Fitting a minibinder to a cupin domain

A lone tryptophan sits among the hydrophobic strand residues of this site on a cupin type-2 domain-containing protein. The binder is a largely helical chain of 72 residues.

Target sequence: MNIGEYKQLASLIRDTDVYKVYDLTQLNQLNVSLTELHIHKSTSGHAHDAADEVYFFIDGVGTIEIDGEKFKVKPGDMITVPGGKFHKVYNEGDKDLNFWTVFEKYEGRGK

Starting binder: MKKKRKINITKKEAKKLLRLFLREMENGEVAEVVLSLFGDMIDPLAELLDEDDKKIIRLARSVIKKMQDEKN

The predicted pose of the binder on its target:
Amino acid sequence: MNIGEYKQLASLIRDTDVYKVYDLTQLNQLNVSLTELHIHKSTSGHAHDAADEVYFFIDGVGTIEIDGEKFKVKPGDMITVPGGKFHKVYNEGDKDLNFWTVFEKYEGRGK
Amino acid sequence: MKKKRKINITKKEAKKLLRLFLREMENGEVAEVVLSLFGDMIDPLAELLDEDDKKIIRLARSVIKKMQDEKN
Repeated sequence: MNIGEYKQLASLIRDTDVYKVYDLTQLNQLNVSLTELHIHKSTSGHAHDAADEVYFFIDGVGTIEIDGEKFKVKPGDMITVPGGKFHKVYNEGDKDLNFWTVFEKYEGRGK
Repeated sequence: MKKKRKINITKKEAKKLLRLFLREMENGEVAEVVLSLFGDMIDPLAELLDEDDKKIIRLARSVIKKMQDEKN
């Protein structure tokens, strides 16, 4: 399945000058999100309480910060953010930084 | 010029993720939506697993191939 088909079924939950975020909530086992982080922007930073999140970077270059430690990222990189840790993604390239976020679905949360 | 991808998840977590993806692929309503993501993730996940764990990778690749063939 290509990204165009994903976007048709996913919900566009954020569309700002920072990024576009498409959440797919129809899955039974996983939460999947696609983020298109715009040039020179960064996410606002957050922490999930319990779930490890897997970031899979597909286009562009940047940095992921996890509890203050910074790691360069490029297409093909797969980075786990342990549950409860603060993280923030920075786009340091000359185009959108596109990445998937995948984490196990919480009972009763849905997001 | 080799570009090695950075993968920092554990073997245990990789196997868990593969099992969860396989369960999602059994649900026909949404399986097609994630086929591209799962197909792109399979090679990075396989780099983490040793020979004892390659059975789940072979199963996952077989499922992806079957789903791709059914679309064509």

The structures and binding effects described here, however plausible, are only predictions.

At the start, the binder's N-terminal loop pairs with the target strand around M78. Its first helix meets target L27 to L30 and E104, and its second covers target F56, M78 and the tryptophan, W100. Every replacement is in the binder and is judged against the reference, the best design so far.

Trial 1. Predicted engagement of the target by the E32->F/V33->N/S36->E variant wanes. In the second helix, V33 rests against target Y6 and L9, whereas polar N33 finds no lasting partner. E36 only grazes target M1, which serine touches, and position 32 stays clear of the target. The lost hydrophobic contact is a plausible cause.

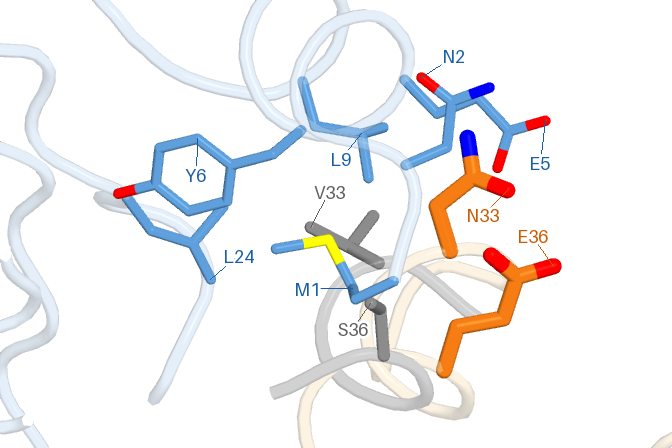
V33->N/S36->E near target M1, Y6 and L9, with old side chains gray, new ones orange and target residues blue. These views use one predicted model apiece and draw its polar contacts as dashes; only those that persist from model to model count as bonds in the text.

Trial 2. Think of E24->D/S36->D as a large upgrade to predicted binding. In the first helix, the shorter D24 keeps glutamate's hydrogen bonds to the backbone of target N28, Q29 and L30, perhaps with less flexibility to surrender. D36 retains the contact with target M1 and adds a hydrogen bond to the backbone of target N2. Either may be responsible, and both enter the reference.

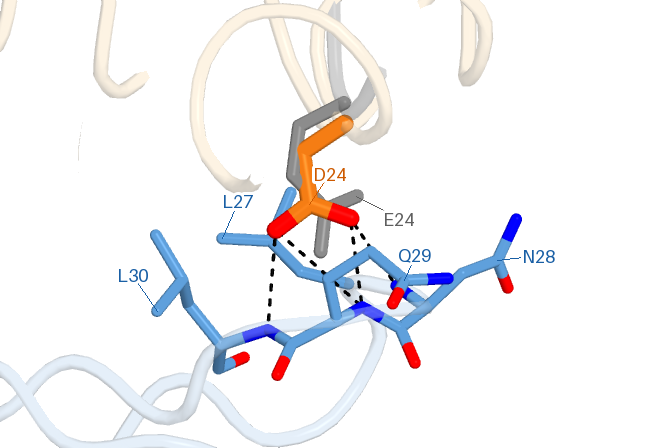
E24->D beside target L27, N28, Q29 and L30.

Trial 3. Once L20->K/M41->F is introduced, the modelled interaction weakens sharply. K20 keeps leucine's contacts in the first helix and adds a salt bridge to target E104. F41, in the second, reaches target V102 as well as F56 and M78. Binder D36, however, loses hold of target M1 and N2, so the rigid ring may be displacing its helix.

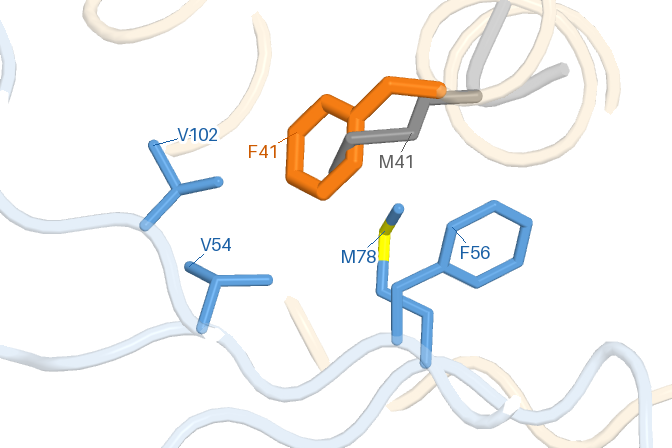
M41->F among target V54, F56, M78 and V102.

Trial 4. Computed engagement by the E13->D/L37->Y/P44->T variant falls steeply, leaving no reliable pose. In the reference, E13 lies near the like-charged target D52, L37 touches target W100, and P44 touches target M78. Tyrosine may be too bulky or threonine too polar for this surface, but without a pose neither idea can be checked.

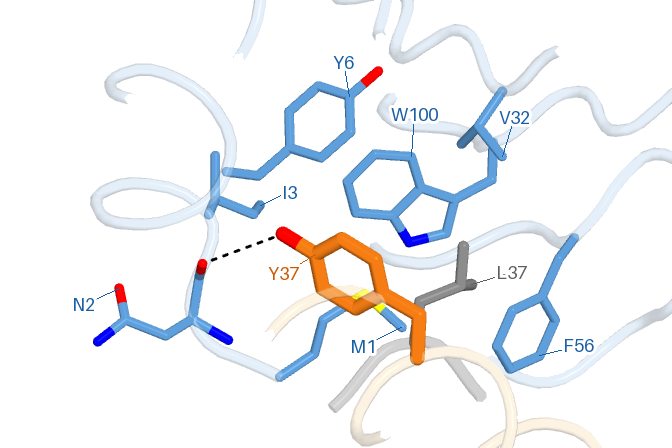
L37->Y near target V32, F56 and W100.

Trial 5. I9->Q/D36->S amounts to a large downgrade in predicted binding, and the binder cannot be placed with confidence. Glutamine puts an amide where I9, in the N-terminal loop, meets the hydrophobic target V54 and M78. Serine removes the carboxylate that bonds to target N2. Since the starting design docks with S36, suspicion leans toward Q9.

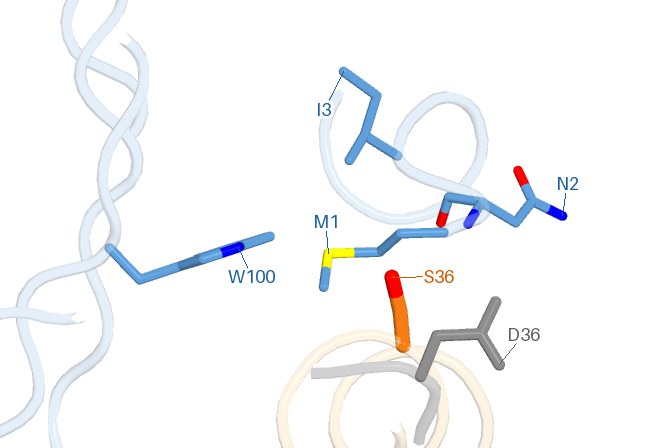
D36->S, laid onto the earlier design's pose, near target M1 and N2.

Trial 6. With L20->R/V33->R/M41->Q, the predicted interaction weakens greatly and no trustworthy arrangement emerges. Three nonpolar contacts are at stake: L20 with target L30, V33 with target Y6, L9 and L24, and M41 with target F56 and M78. Burying charged or polar groups there is probably costly.

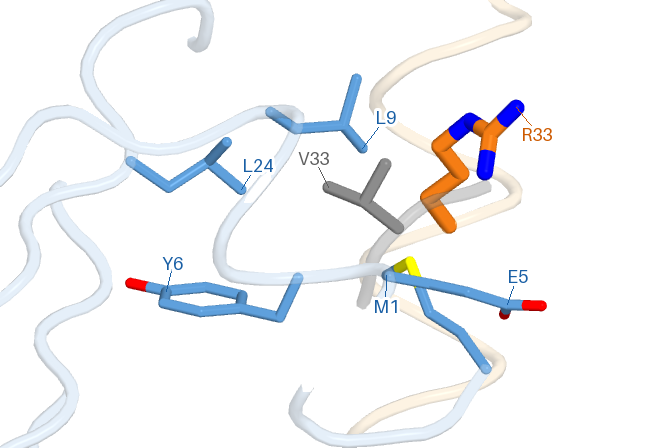
V33->R near target E5, Y6, L9 and L24.

Trial 7. Modelled engagement by the L20->Q/D40->N/P44->Q variant wanes. Q20 keeps leucine's neighbours and hydrogen-bonds to target E104, and Q44 still touches target M78. N40, in the second helix, largely gives up aspartate's contacts with target M1 and F56. The binder's N-terminal loop also loses bonds to target K74 and D77. The new hydrogen bond apparently cannot offset these changes.

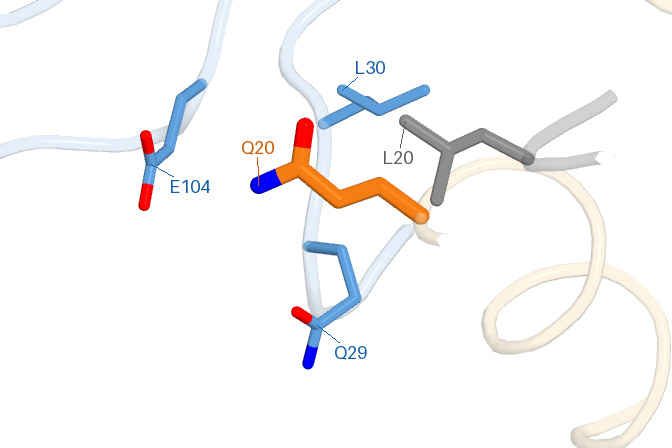
L20->Q beside target Q29, L30 and E104.

Trial 8. Think of L20->I/V33->M/D36->E as a severe downgrade to predicted binding, with no credible pose. Each replacement preserves chemical class but alters shape. Isoleucine branches closer to the backbone beside target L30, methionine needs more room at target Y6, and glutamate overextends the reach to target N2. Shape may therefore matter as much as polarity.

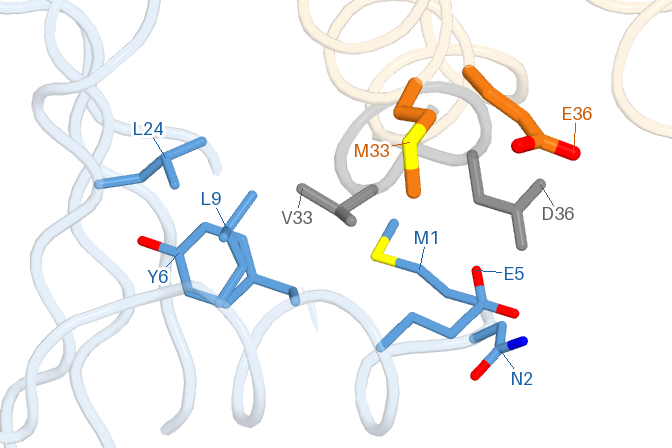
V33->M/D36->E, laid onto the earlier design's pose, near target M1, N2, Y6 and L9.

Trial 9. Once L17->I/F21->Y is introduced, the computed interaction weakens markedly. Both original residues lean on target L30 from the first helix. I17 turns to target V54 instead, and Y21 scarcely reaches L30. The tyrosine hydroxyl may be ill suited to these nonpolar surroundings, though its effect is not isolated.

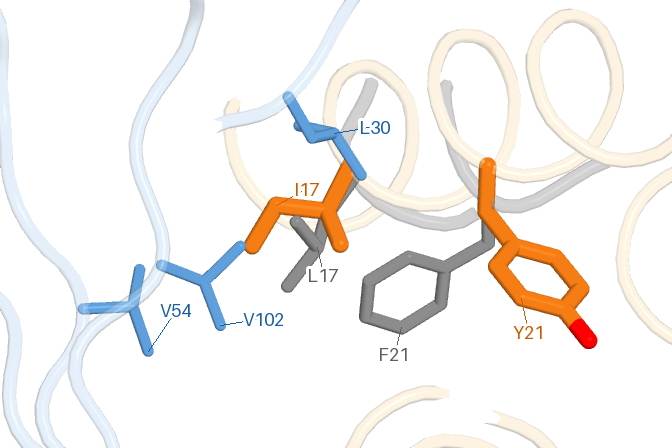
L17->I/F21->Y near target L30, V54 and V102.

Trial 10. Predicted engagement by the I9->G/R23->Y/D40->Y variant persists about unchanged. Glycine gives up target V54 and M78, while Y23, in the first helix, adds target N28 to its contact with Q29. Y40 keeps target F56 but loses M1. New hydrogen bonds to target K72 and T80 may compensate. A large side chain at position 9 is evidently dispensable here, and the reference stands.

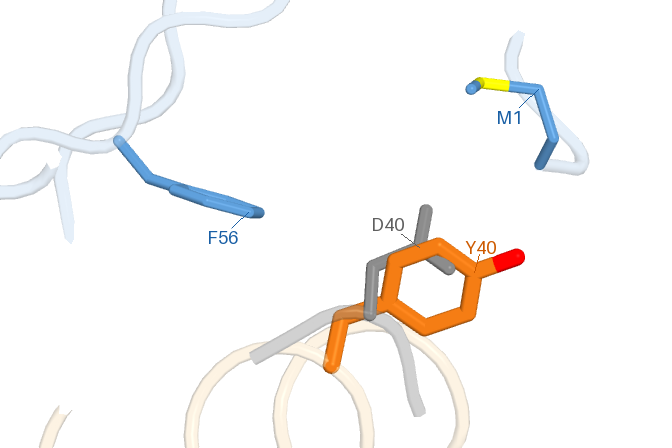
D40->Y beside target M1 and F56.

Trial 11. R5->G/A31->P/P44->V counts as an upgrade to predicted binding. G5 largely relinquishes arginine's contact with target G76. P31, in the loop before the second helix, meets target L9 and Q26, where alanine only brushes L27. V44 adds target F56 to M78 and restores a backbone NH to the helix. Fuller hydrophobic packing plausibly helps, and all three join the reference.

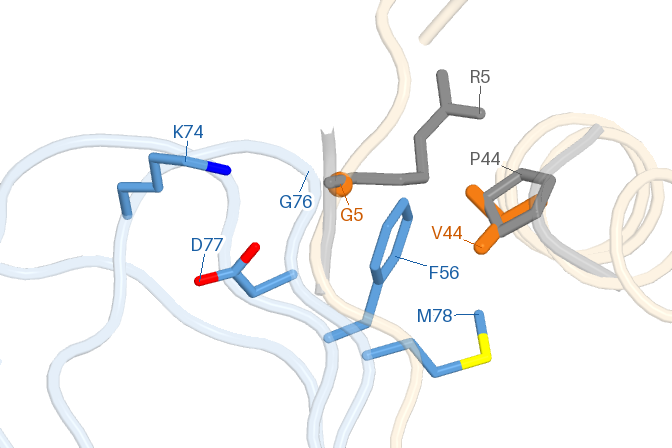
P44->V/R5->G with target F56, K74, G76, D77 and M78.

Trial 12. With L17->N/E29->Y/E32->F, the modelled interaction weakens greatly. L17 now lies against target V54, which the polar N17 hardly reaches. Loop position 29 remains marginal to target Q26 and L27. F32 removes a charge near target E5 but gains no stable contact. The loss of leucine's packing seems the likeliest cause.

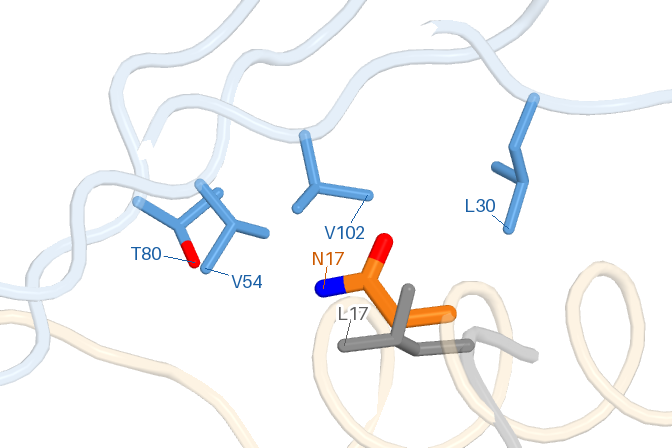
L17->N near target L30, V54 and V102.

Trial 13. Computed engagement by the L20->R/D24->I/D36->Y variant drops sharply. I24 touches target L30 but cannot make aspartate's hydrogen bonds to the backbone of target N28 to L30. R20 forms a salt bridge with target E104, yet leaves Q29 and L30, and binder K16 loses its own bridge to E104. Y36 still touches target M1. Losing the backbone anchor probably weighs heavily.

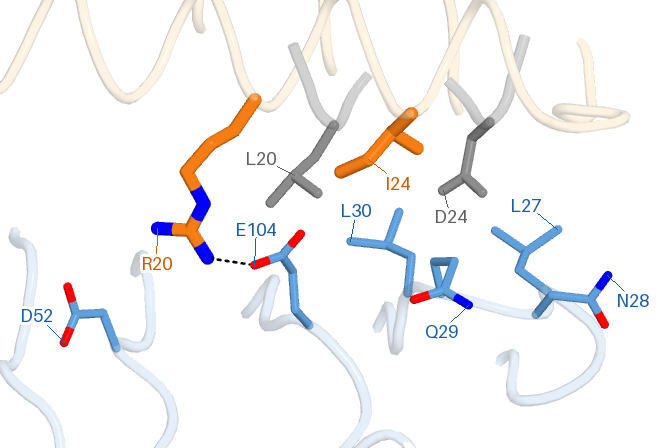
D24->I/L20->R with target N28, Q29, L30 and E104.

Trial 14. Think of E29->D/L37->S as a large downgrade to predicted binding. Position 29, previously marginal, gains a backbone hydrogen bond to target Q26. S37 hydrogen-bonds to target W100 but loses leucine's contact with target F56. A small hydroxyl seems a poor substitute for nonpolar bulk between these rings.

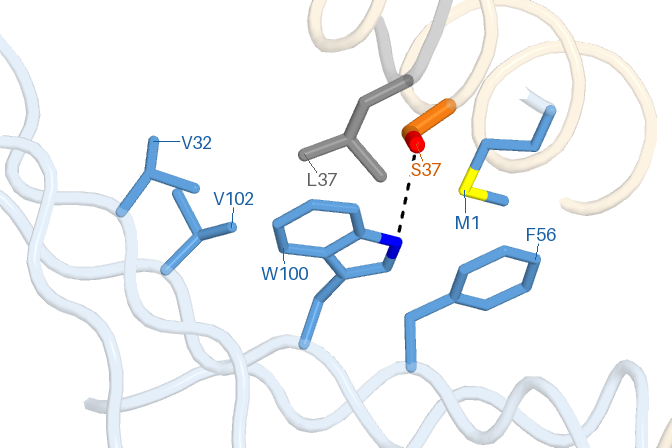
L37->S among target M1, F56 and W100.

Trial 15. Once M1->A/F21->Y/L37->S is introduced, the predicted interaction again weakens greatly. The binder's first residue has no lasting contact in either form. Y21 slips from target L30, and S37 abandons target F56, this time without bonding to W100. Both echo earlier losses, so either could be responsible.

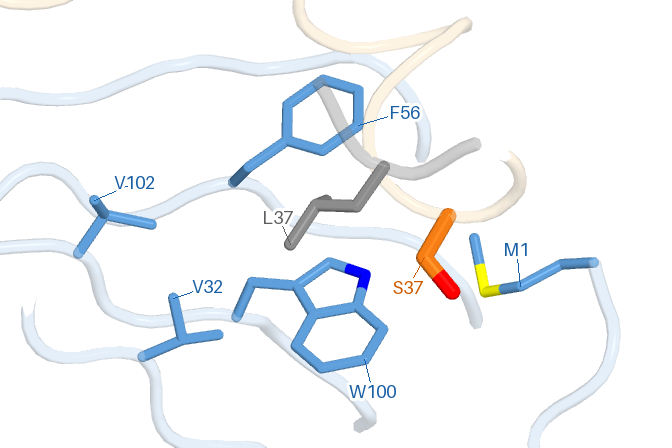
L37->S near target V32, F56, W100 and V102.

Trial 16. Modelled engagement by the N8->I/I9->M/F21->M variant intensifies. I8 keeps asparagine's contact with target I79, adds F71, and extends the backbone pairing from target M78 to T80. M9 settles against target V54 and M78, where isoleucine has become peripheral. M21 only skims target L30, so that contact alone cannot explain the tyrosine variants. The better-packed strand plausibly drives the gain, and all three are carried forward.

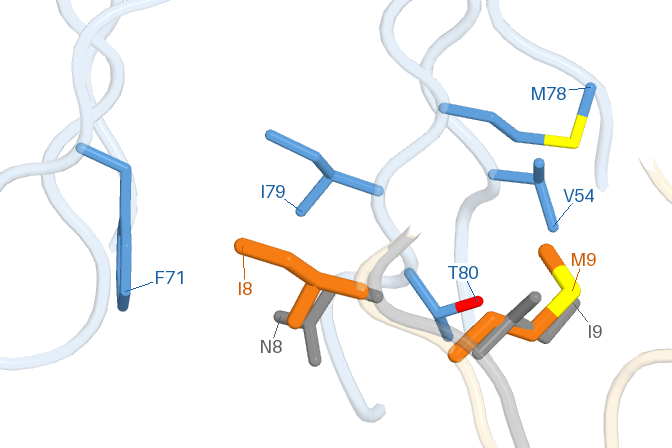
N8->I/I9->M with target V54, F71, M78, I79 and T80.

Trial 17. N27->D/E29->K is essentially neutral for predicted binding. D27, in the first helix, and K29, in the following loop, turn faint contacts into hydrogen bonds with target N28, and the K29 backbone bonds to target Q26. Such polar bonds may merely replace bonds to water. The reference is unchanged.

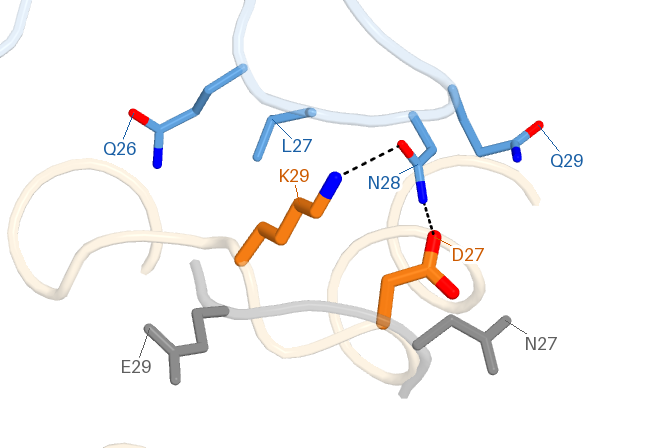
E29->K/N27->D beside target Q26, L27 and N28.

The best design is that of trial 16, carrying R5->G/N8->I/I9->M/F21->M/E24->D/A31->P/S36->D/P44->V. It has a confidently modelled interface and is predicted to bind far better than the start.

Final binder: MKKKGKIIMTKKEAKKLLRLMLRDMENGEVPEVVLDLFGDMIDVLAELLDEDDKKIIRLARSVIKKMQDEKN

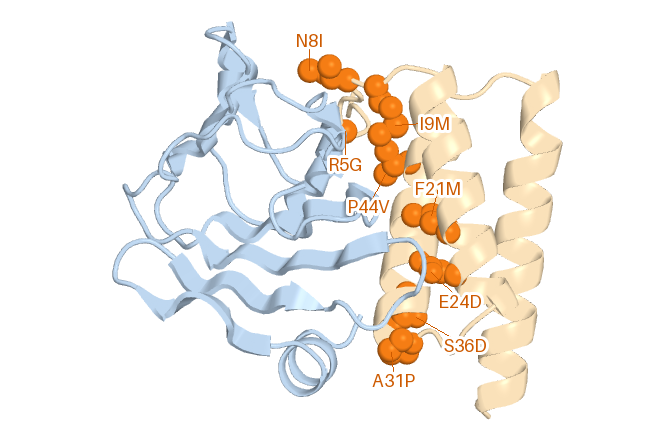
The final complex, with the target pale blue, the binder pale orange and side chains that differ from the start as orange spheres.

The predictions favor a binder that combines backbone recognition with close hydrophobic fit, although grouped replacements leave individual credit uncertain. Binder positions 6 and 8 pair with the target strand from D77 to T80, preferably with nonpolar side chains at 8 and 9. A short carboxylate at 24 grips the backbone of target N28 to L30, and aspartate is also favored at 36, beside the target's N-terminus. Leucines at 17 and 20 cover target V54 and L30, while K16 pairs with target E104. Compact P31 and V33 suit target L9 and Y6, and L37, M41 and V44 cover the patch formed by target F56, M78 and W100.

The predictions disfavor polar or charged side chains at binder positions 17, 20, 33, 37 and 41, even where they gain a hydrogen bond or salt bridge. Aromatic rings at 37 or 41, tyrosine at 21 and loss of the carboxylate at 24 are also best avoided.